The target is a PRD domain-containing protein from Pasteurellaceae.

Target sequence: MQRFEILYQAKMIDKPVLHLISQLRQQLLQSGIDCKMSQVEMLLTHLAMALMRIRQNNIETVGLDAQSMQEIQSSEVYPQLLAYHHNMLALIQAEFPDLVIPESENSYLIANWYSLSLIRADCFKPIVLS

Starting nanobody, numbered sequentially: QVQLQESGGGLVQAGGSLRLSCKASGIIFRLYEMTWYRQAPGKERELVALIATNGVGGTVDSVKGRFTISRDNVQNTVYLEMNNLKPEDTAVYYCNANDSSKYLYYWGQGTQVTVSS

Computed backbone of the complex, before any changes:
Amino acid sequence: MQRFEILYQAKMIDKPVLHLISQLRQQLLQSGIDCKMSQVEMLLTHLAMALMRIRQNNIETVGLDAQSMQEIQSSEVYPQLLAYHHNMLALIQAEFPDLVIPESENSYLIANWYSLSLIRADCFKPIVLS
Amino acid sequence: QVQLQESGGGLVQAGGSLRLSCKASGIIFRLYEMTWYRQAPGKERELVALIATNGVGGTVDSVKGRFTISRDNVQNTVYLEMNNLKPEDTAVYYCNANDSSKYLYYWGQGTQVTVSS
């Protein structure tokens, strides 16, 4: 969490985003995700900055290229990846009920999940929803 | 091709000082969040210091008051000033560049810092 406290003090993220990142981080730890925390922190950083861009109407207009997206969608980890991604989207909707995530930004968030699997192929565990 | 090259590591006695540098090429440096991590043997890589794209930096609590992060956007270089070094600061120090707008991030090769008692 110290990374995100530094970013908050630097005014790169705001308090609602800090709160959501704290919640997601806790859920990922409880899920038993077997990834290096430095990699999880990169994913959480990209999410935090994406949420700031989206809420400020300063989105990435060009998403992940079609060839890269095809590689991700055809991977064996995609069903497990997508479960983590949808759980994250549910937390985002709970914190920001009216926020719409553009497909361009959504594609990069999916790529962030995929990047974790490239370090450790079995890093995703079954998600325990409550 | 993106490259991050750390330098300035070495062997130093406790209480001493070192200045680490990380020179970046192949990126628009001013658009990247720059971070120092360290990894001691048998431990996970841990955050040490971060400097945001707006030039505002900070450190983790364990090195607060001893370490300072800064950046030079003309030289495409991030620095870590390490003062009052302790044996527990012994680690490989890694530079990281993070394009927070997308999904890309890059690691340097690391530089060894060894603090003798």

All structures and binding outcomes described here are computed rather than measured.

Design 1 combines the binder substitutions A52→L in CDR2 and Y105→H in CDR3, whose original residues rest against target M12 and M42, respectively. Relative to the starting nanobody, the initial reference, the pair weakens the predicted association. No reliable pose emerges, so crowding at M12 and a poorer hydrophobic partner for M42 are only possibilities.

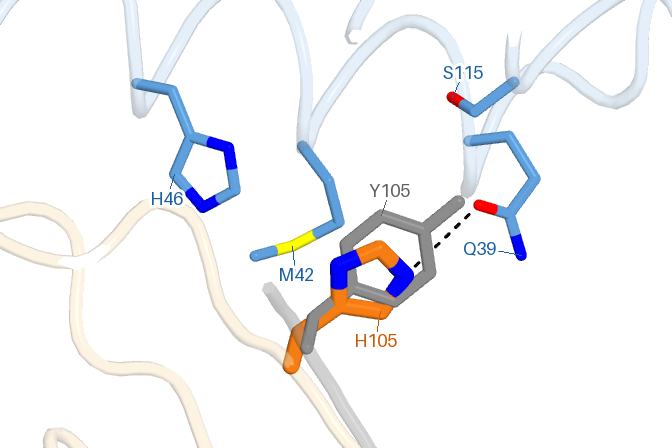
Y105→H near target Q39, M42, H46 and S115, with the old side chain gray, the new one orange and target residues blue. Throughout, dashed lines are the polar contacts of just the one model drawn; the text follows the consensus of the predictions, so the two can differ.

Design 2 carries G58→N, D99→V, Y103→D and L104→M. G58 grazes target I6, D99 hydrogen-bonds through backbone to target H46, L104 brushes that histidine, and Y103 lies against target L64, Y108 and A111. Predicted binding worsens greatly. The complex cannot be modelled confidently, but placing a charge in the tyrosine's hydrophobic site plausibly contributes.

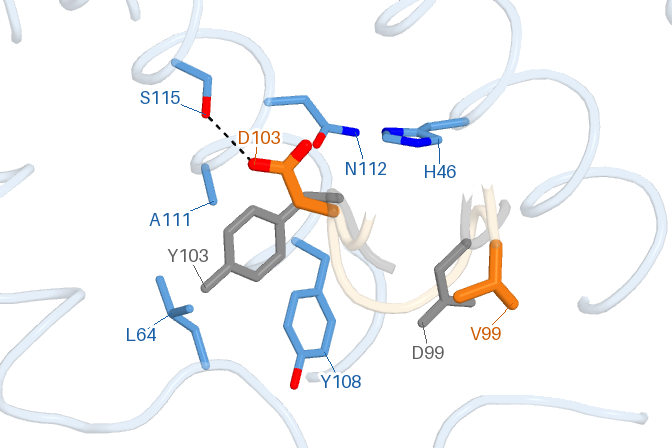
Y103→D and D99→V with target H46, L64, Y108, A111, N112 and S115.

Design 3 introduces V56→F in CDR2, where valine contacts target A10, and Y105→F, where tyrosine contacts target M42. With both included, the binder is expected to outbind the reference, and it takes over that role. F56 spans target Q9 and A10, and F105 reaches target H46 as well as M42, while several other contacts shift. Broader nonpolar coverage may explain the gain, though neither substitution is tested alone.

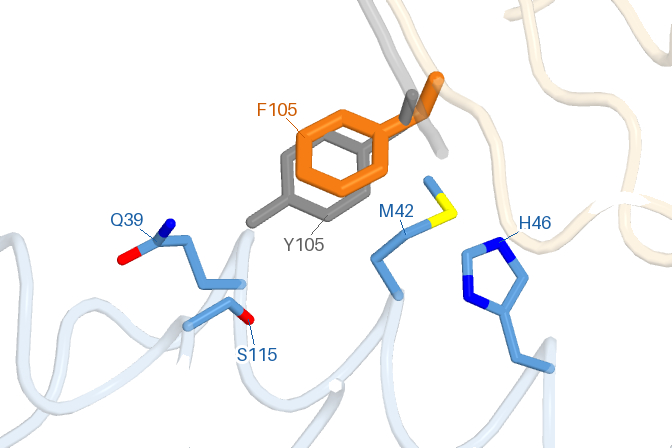
Y105→F with target Q39, M42, H46 and S115.

Design 4 makes S101→A and L104→D in CDR3. S101 sits against target R53, while L104 only skims target H46. Relative to the reference, the substitutions strengthen the predicted association, and both are kept. A101 and D104 make the same contacts as their predecessors, leaving the gain unexplained.

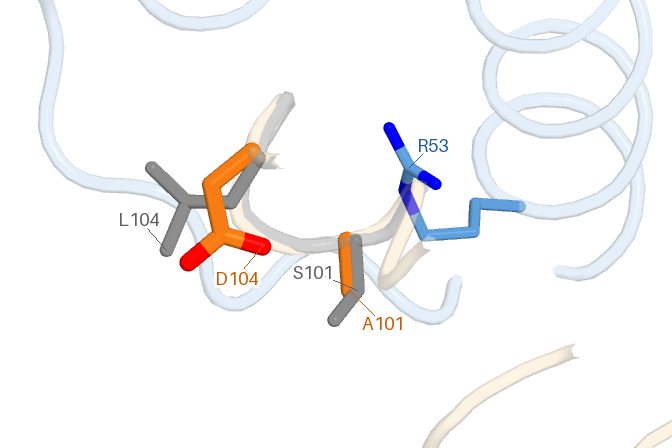
S101→A and L104→D with target R53.

Design 5 pairs I28→D, at a CDR1 position without lasting target contact, with G58→E, where glycine scarcely reaches target I6. Computed binding improves, making this the reference. D28 remains unengaged, whereas E58 leans on I6, and binder Y103 gains a hydrogen bond to target R53. The glutamate's methylene groups may offer the isoleucine a surface that glycine lacks.

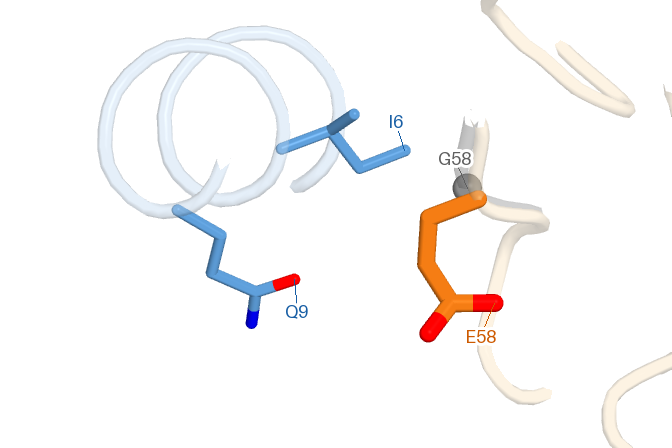
G58→E with target I6 and Q9.

Design 6 carries R30→S, T53→S, N98→D and D99→P. R30 and D99 have no persistent target partner, T53 grazes target M12, and N98 touches target M42 and hydrogen-bonds to target H46. With these four, the binder is predicted to outbind the reference, and all are carried forward. D98 keeps the hydrogen bond and now rests on H46 rather than M42; the other three gain no contacts. Binder K102 regains its starting contacts with target E60, Y108 and N112, while Y103 loses target H46, R53 and E105. Aspartate may suit the histidine better, and proline may stiffen CDR3, but their effects are not separated.

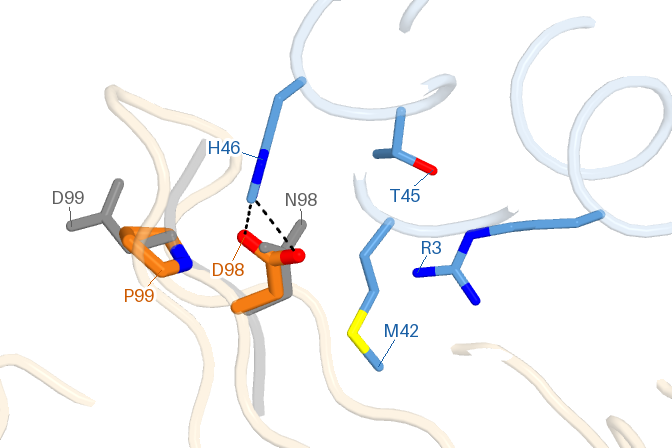
N98→D and D99→P with target R3, M42, T45 and H46.

Design 7 makes T59→S and Y103→S. T59 brushes target I6, and Y103 nestles among target L64, Y108, A111 and N112. Relative to the reference, now design 6, the pair greatly weakens the modelled association. S59 has no stable contact, and S103 merely skims target H46 and N112. Serine is probably too small to fill the ring's site.

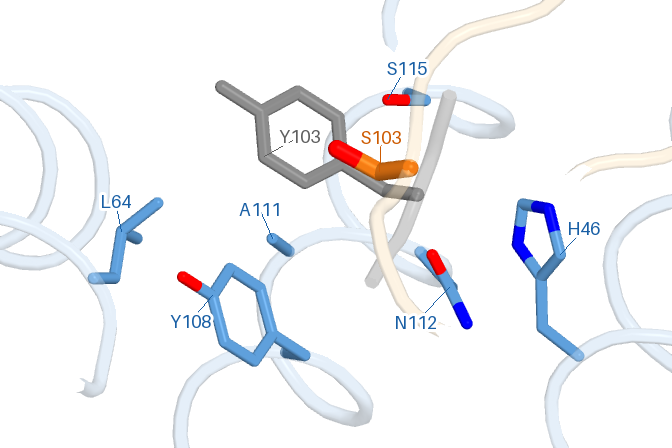
Y103→S with target H46, L64, Y108, A111, N112 and S115.

Design 8 combines E58→R, S100→N, A101→S and K102→V. E58 contacts target I6, S100 meets target M49 and R53, A101 grazes target H46, R53 and E60, and K102 engages target E60, Y108 and N112. Predicted binding worsens sharply. R58 and N100 keep those partners, and S101 adds a backbone hydrogen bond to R53. V102 retains Y108 and bonds through backbone to H46, but loses E60 and N112, while binder D104 loses its backbone bond to H46. Removing lysine's positive charge from beside E60 may contribute.

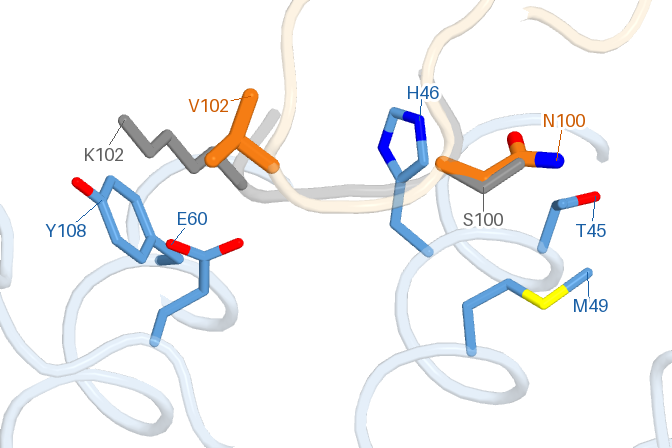
K102→V and S100→N with target T45, H46, M49, E60 and Y108.

Design 9 introduces E58→Y, at the contact with target I6, and K102→Q, at the contacts with target E60, Y108 and N112. With both present, the binder is expected to fall far short of the reference. No dependable pose results, although losing the lysine's charge is again a candidate cause.

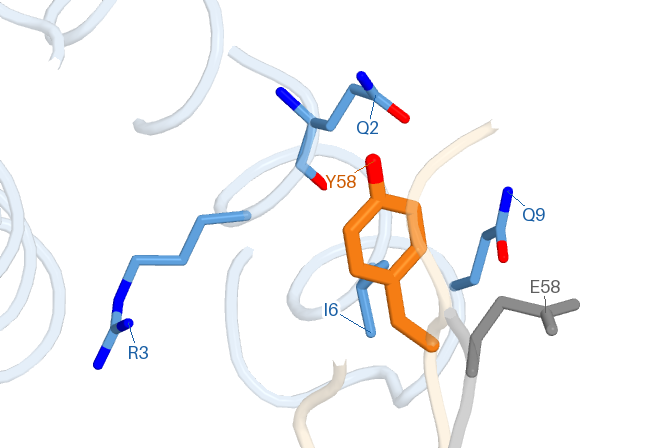
E58→Y, laid onto the reference pose, with target Q2, R3, I6 and Q9.

Design 10 makes L50→T and Y103→I. L50, in CDR2, lies against target R3, I6 and L7, and Y103 against target L64, Y108, A111 and N112. Relative to the reference, these substitutions severely weaken the predicted association. The binder's placement is uncertain; smaller, β-branched side chains may fit both largely hydrophobic patches poorly.

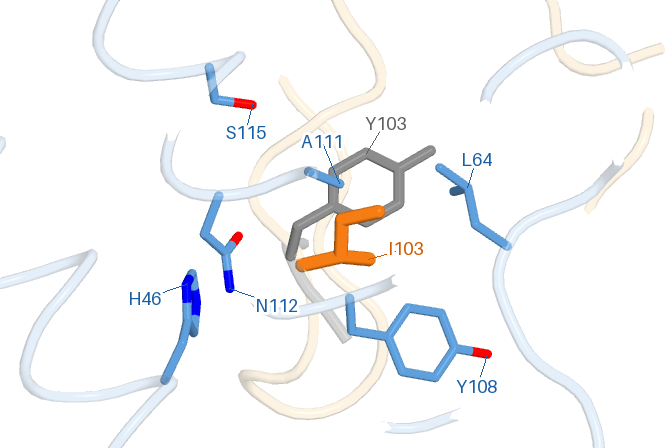
Y103→I with target H46, L64, Y108, A111, N112 and S115.

Design 11 pairs L50→V with D98→E, changing the leucine on target R3, I6 and L7 and the aspartate bonded to target H46. Computed binding worsens greatly. V50 keeps only I6. E98 retains H46, reaches target T45 and forms a salt bridge with R3, but binder S100 and K102 lose target M49 and E60, respectively. The added contacts apparently cannot offset reduced packing and a rearranged CDR3.

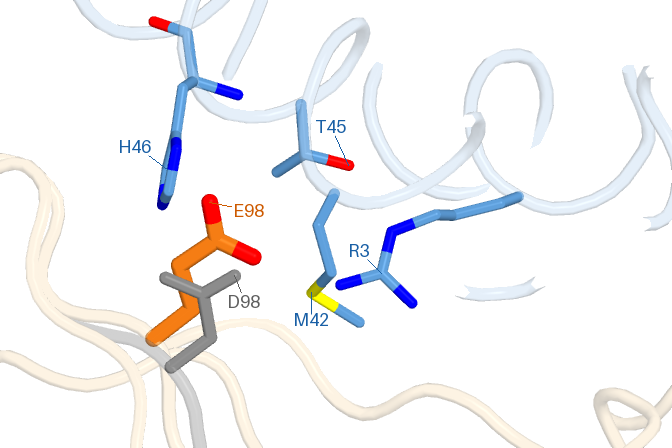
D98→E with target R3, M42, T45 and H46.

Design 12 carries D98→S and S100→L, where D98 bonds to target H46 and S100 contacts target M49 and R53. With these included, the binder is predicted to underperform the reference by a wide margin. L100 adds target M12, but S98 loses the hydrogen bond, and binder K102 loses target E60, Y108 and N112. This suggests that D98 helps position the loop, although the bulkier leucine could also displace it.

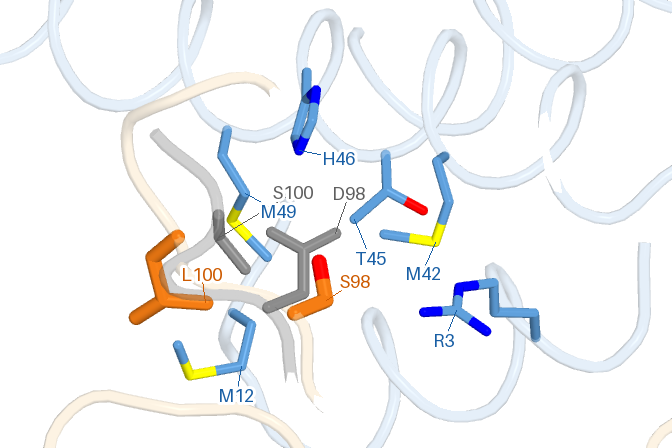
S100→L and D98→S with target R3, M12, M42, T45, H46 and M49.

Design 13 combines L50→F, A52→S, F56→H and D104→E. L50 touches target R3, I6 and L7, A52 target M12, and F56 target Q9 and A10; D104 has a backbone hydrogen bond with target H46. Relative to the reference, the set greatly weakens the predicted association. Without a trustworthy pose, crowding at position 50 and excess polarity at 52 and 56 remain conjectures.

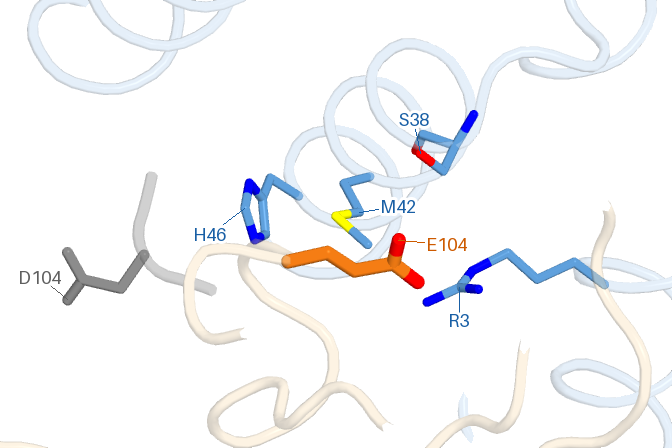
D104→E, laid onto the reference pose, with target R3, S38, M42 and H46.

Design 14 makes D98→Y and F105→P. D98 bonds to target H46, and F105 covers target Q39 and M42 in the reference. Modelled binding worsens sharply. Y98 exchanges H46 for target M42 and T45, P105 keeps only M42, and binder S100 and K102 shed contacts. Both the missing hydrogen bond and proline's backbone constraint could unsettle CDR3.

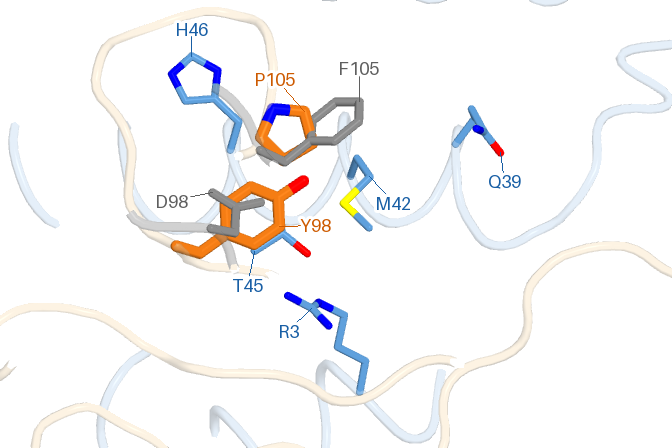
D98→Y and F105→P with target R3, Q39, M42, T45 and H46.

Design 15 carries L50→M, F56→W, A101→Q and Y103→T. L50 and F56 line the target helix between R3 and A10, A101 skims target H46, R53 and E60, and Y103 fills the site beside target Y108. With all four, the binder is expected to trail the reference badly. No pose is well defined, so the cause is unclear, though the result matches the other designs lacking Y103.

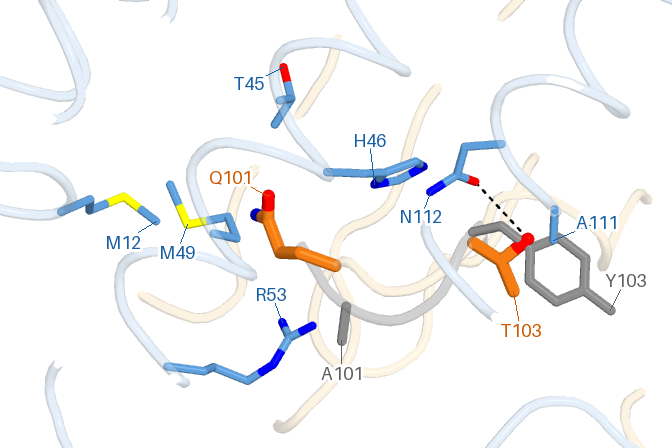
Y103→T and A101→Q with target M12, T45, H46, M49, R53, A111 and N112.

Design 16 introduces E33→S and F56→I. E33, in CDR1, forms a salt bridge with target R3, and F56 rests on target Q9 and A10. Relative to the reference, the pair greatly weakens the computed association, and the binding geometry is unresolved. Because the starting nanobody adopts a pose with the similar valine at 56, the missing salt bridge seems the likelier cause.

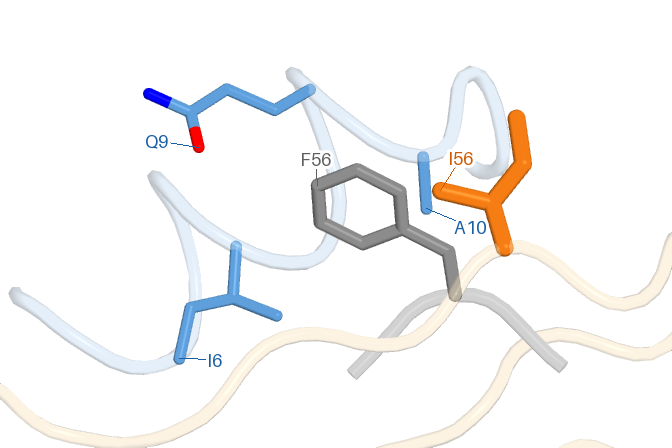
F56→I with target I6, Q9 and A10.

Design 17 pairs E58→R, at the contact with target I6, with D104→L, at the backbone hydrogen bond to target H46. Predicted binding worsens greatly. R58 still meets I6, but L104 only grazes H46, and binder K102 loses target E60. A shifted CDR3, or repulsion between R58 and nearby target R3, may be responsible.

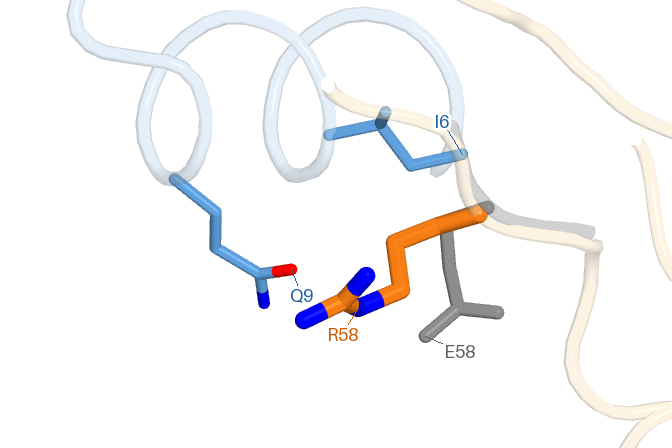
E58→R with target I6 and Q9.

The best overall is design 6, which has a confidently modelled interface and is predicted to bind far better than the starting nanobody. It carries I28→D, R30→S, T53→S, V56→F, G58→E, N98→D, D99→P, S101→A, L104→D and Y105→F.

Final sequence: QVQLQESGGGLVQAGGSLRLSCKASGIDFSLYEMTWYRQAPGKERELVALIASNGFGETVDSVKGRFTISRDNVQNTVYLEMNNLKPEDTAVYYCNADPSAKYDFYWGQGTQVTVSS

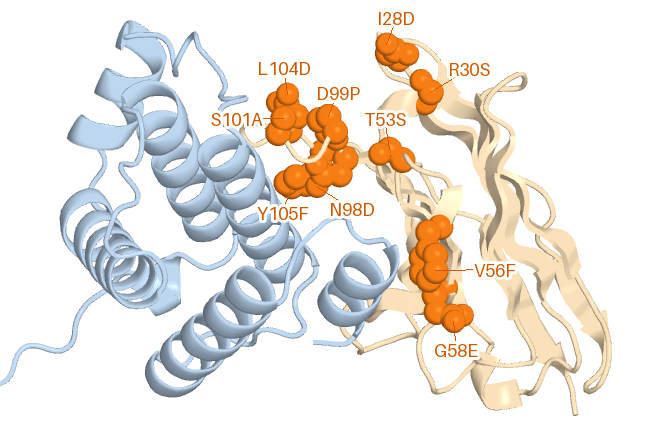
The final complex, with the target pale blue, the binder pale orange and side chains that differ from the start as orange spheres.

The predictions favor a binder that covers the target's first helix with an acid at 33 for R3, leucine at 50 for R3, I6 and L7, phenylalanine at 56 for Q9 and A10, and glutamate at 58 against I6. In CDR3 they favor aspartates at 98 and 104 around target H46, lysine at 102 beside target E60, tyrosine at 103 against target L64, Y108 and A111, and phenylalanine at 105 over target M42. Framework Y37, L47, V60, D61 and W107 also form part of the interface but are never varied. Since substitutions always come in groups, each preference is an inference. On that evidence, the changes to avoid are replacing L50 or Y103, resizing D98, and removing the charges at 33, 58, 102 or 104.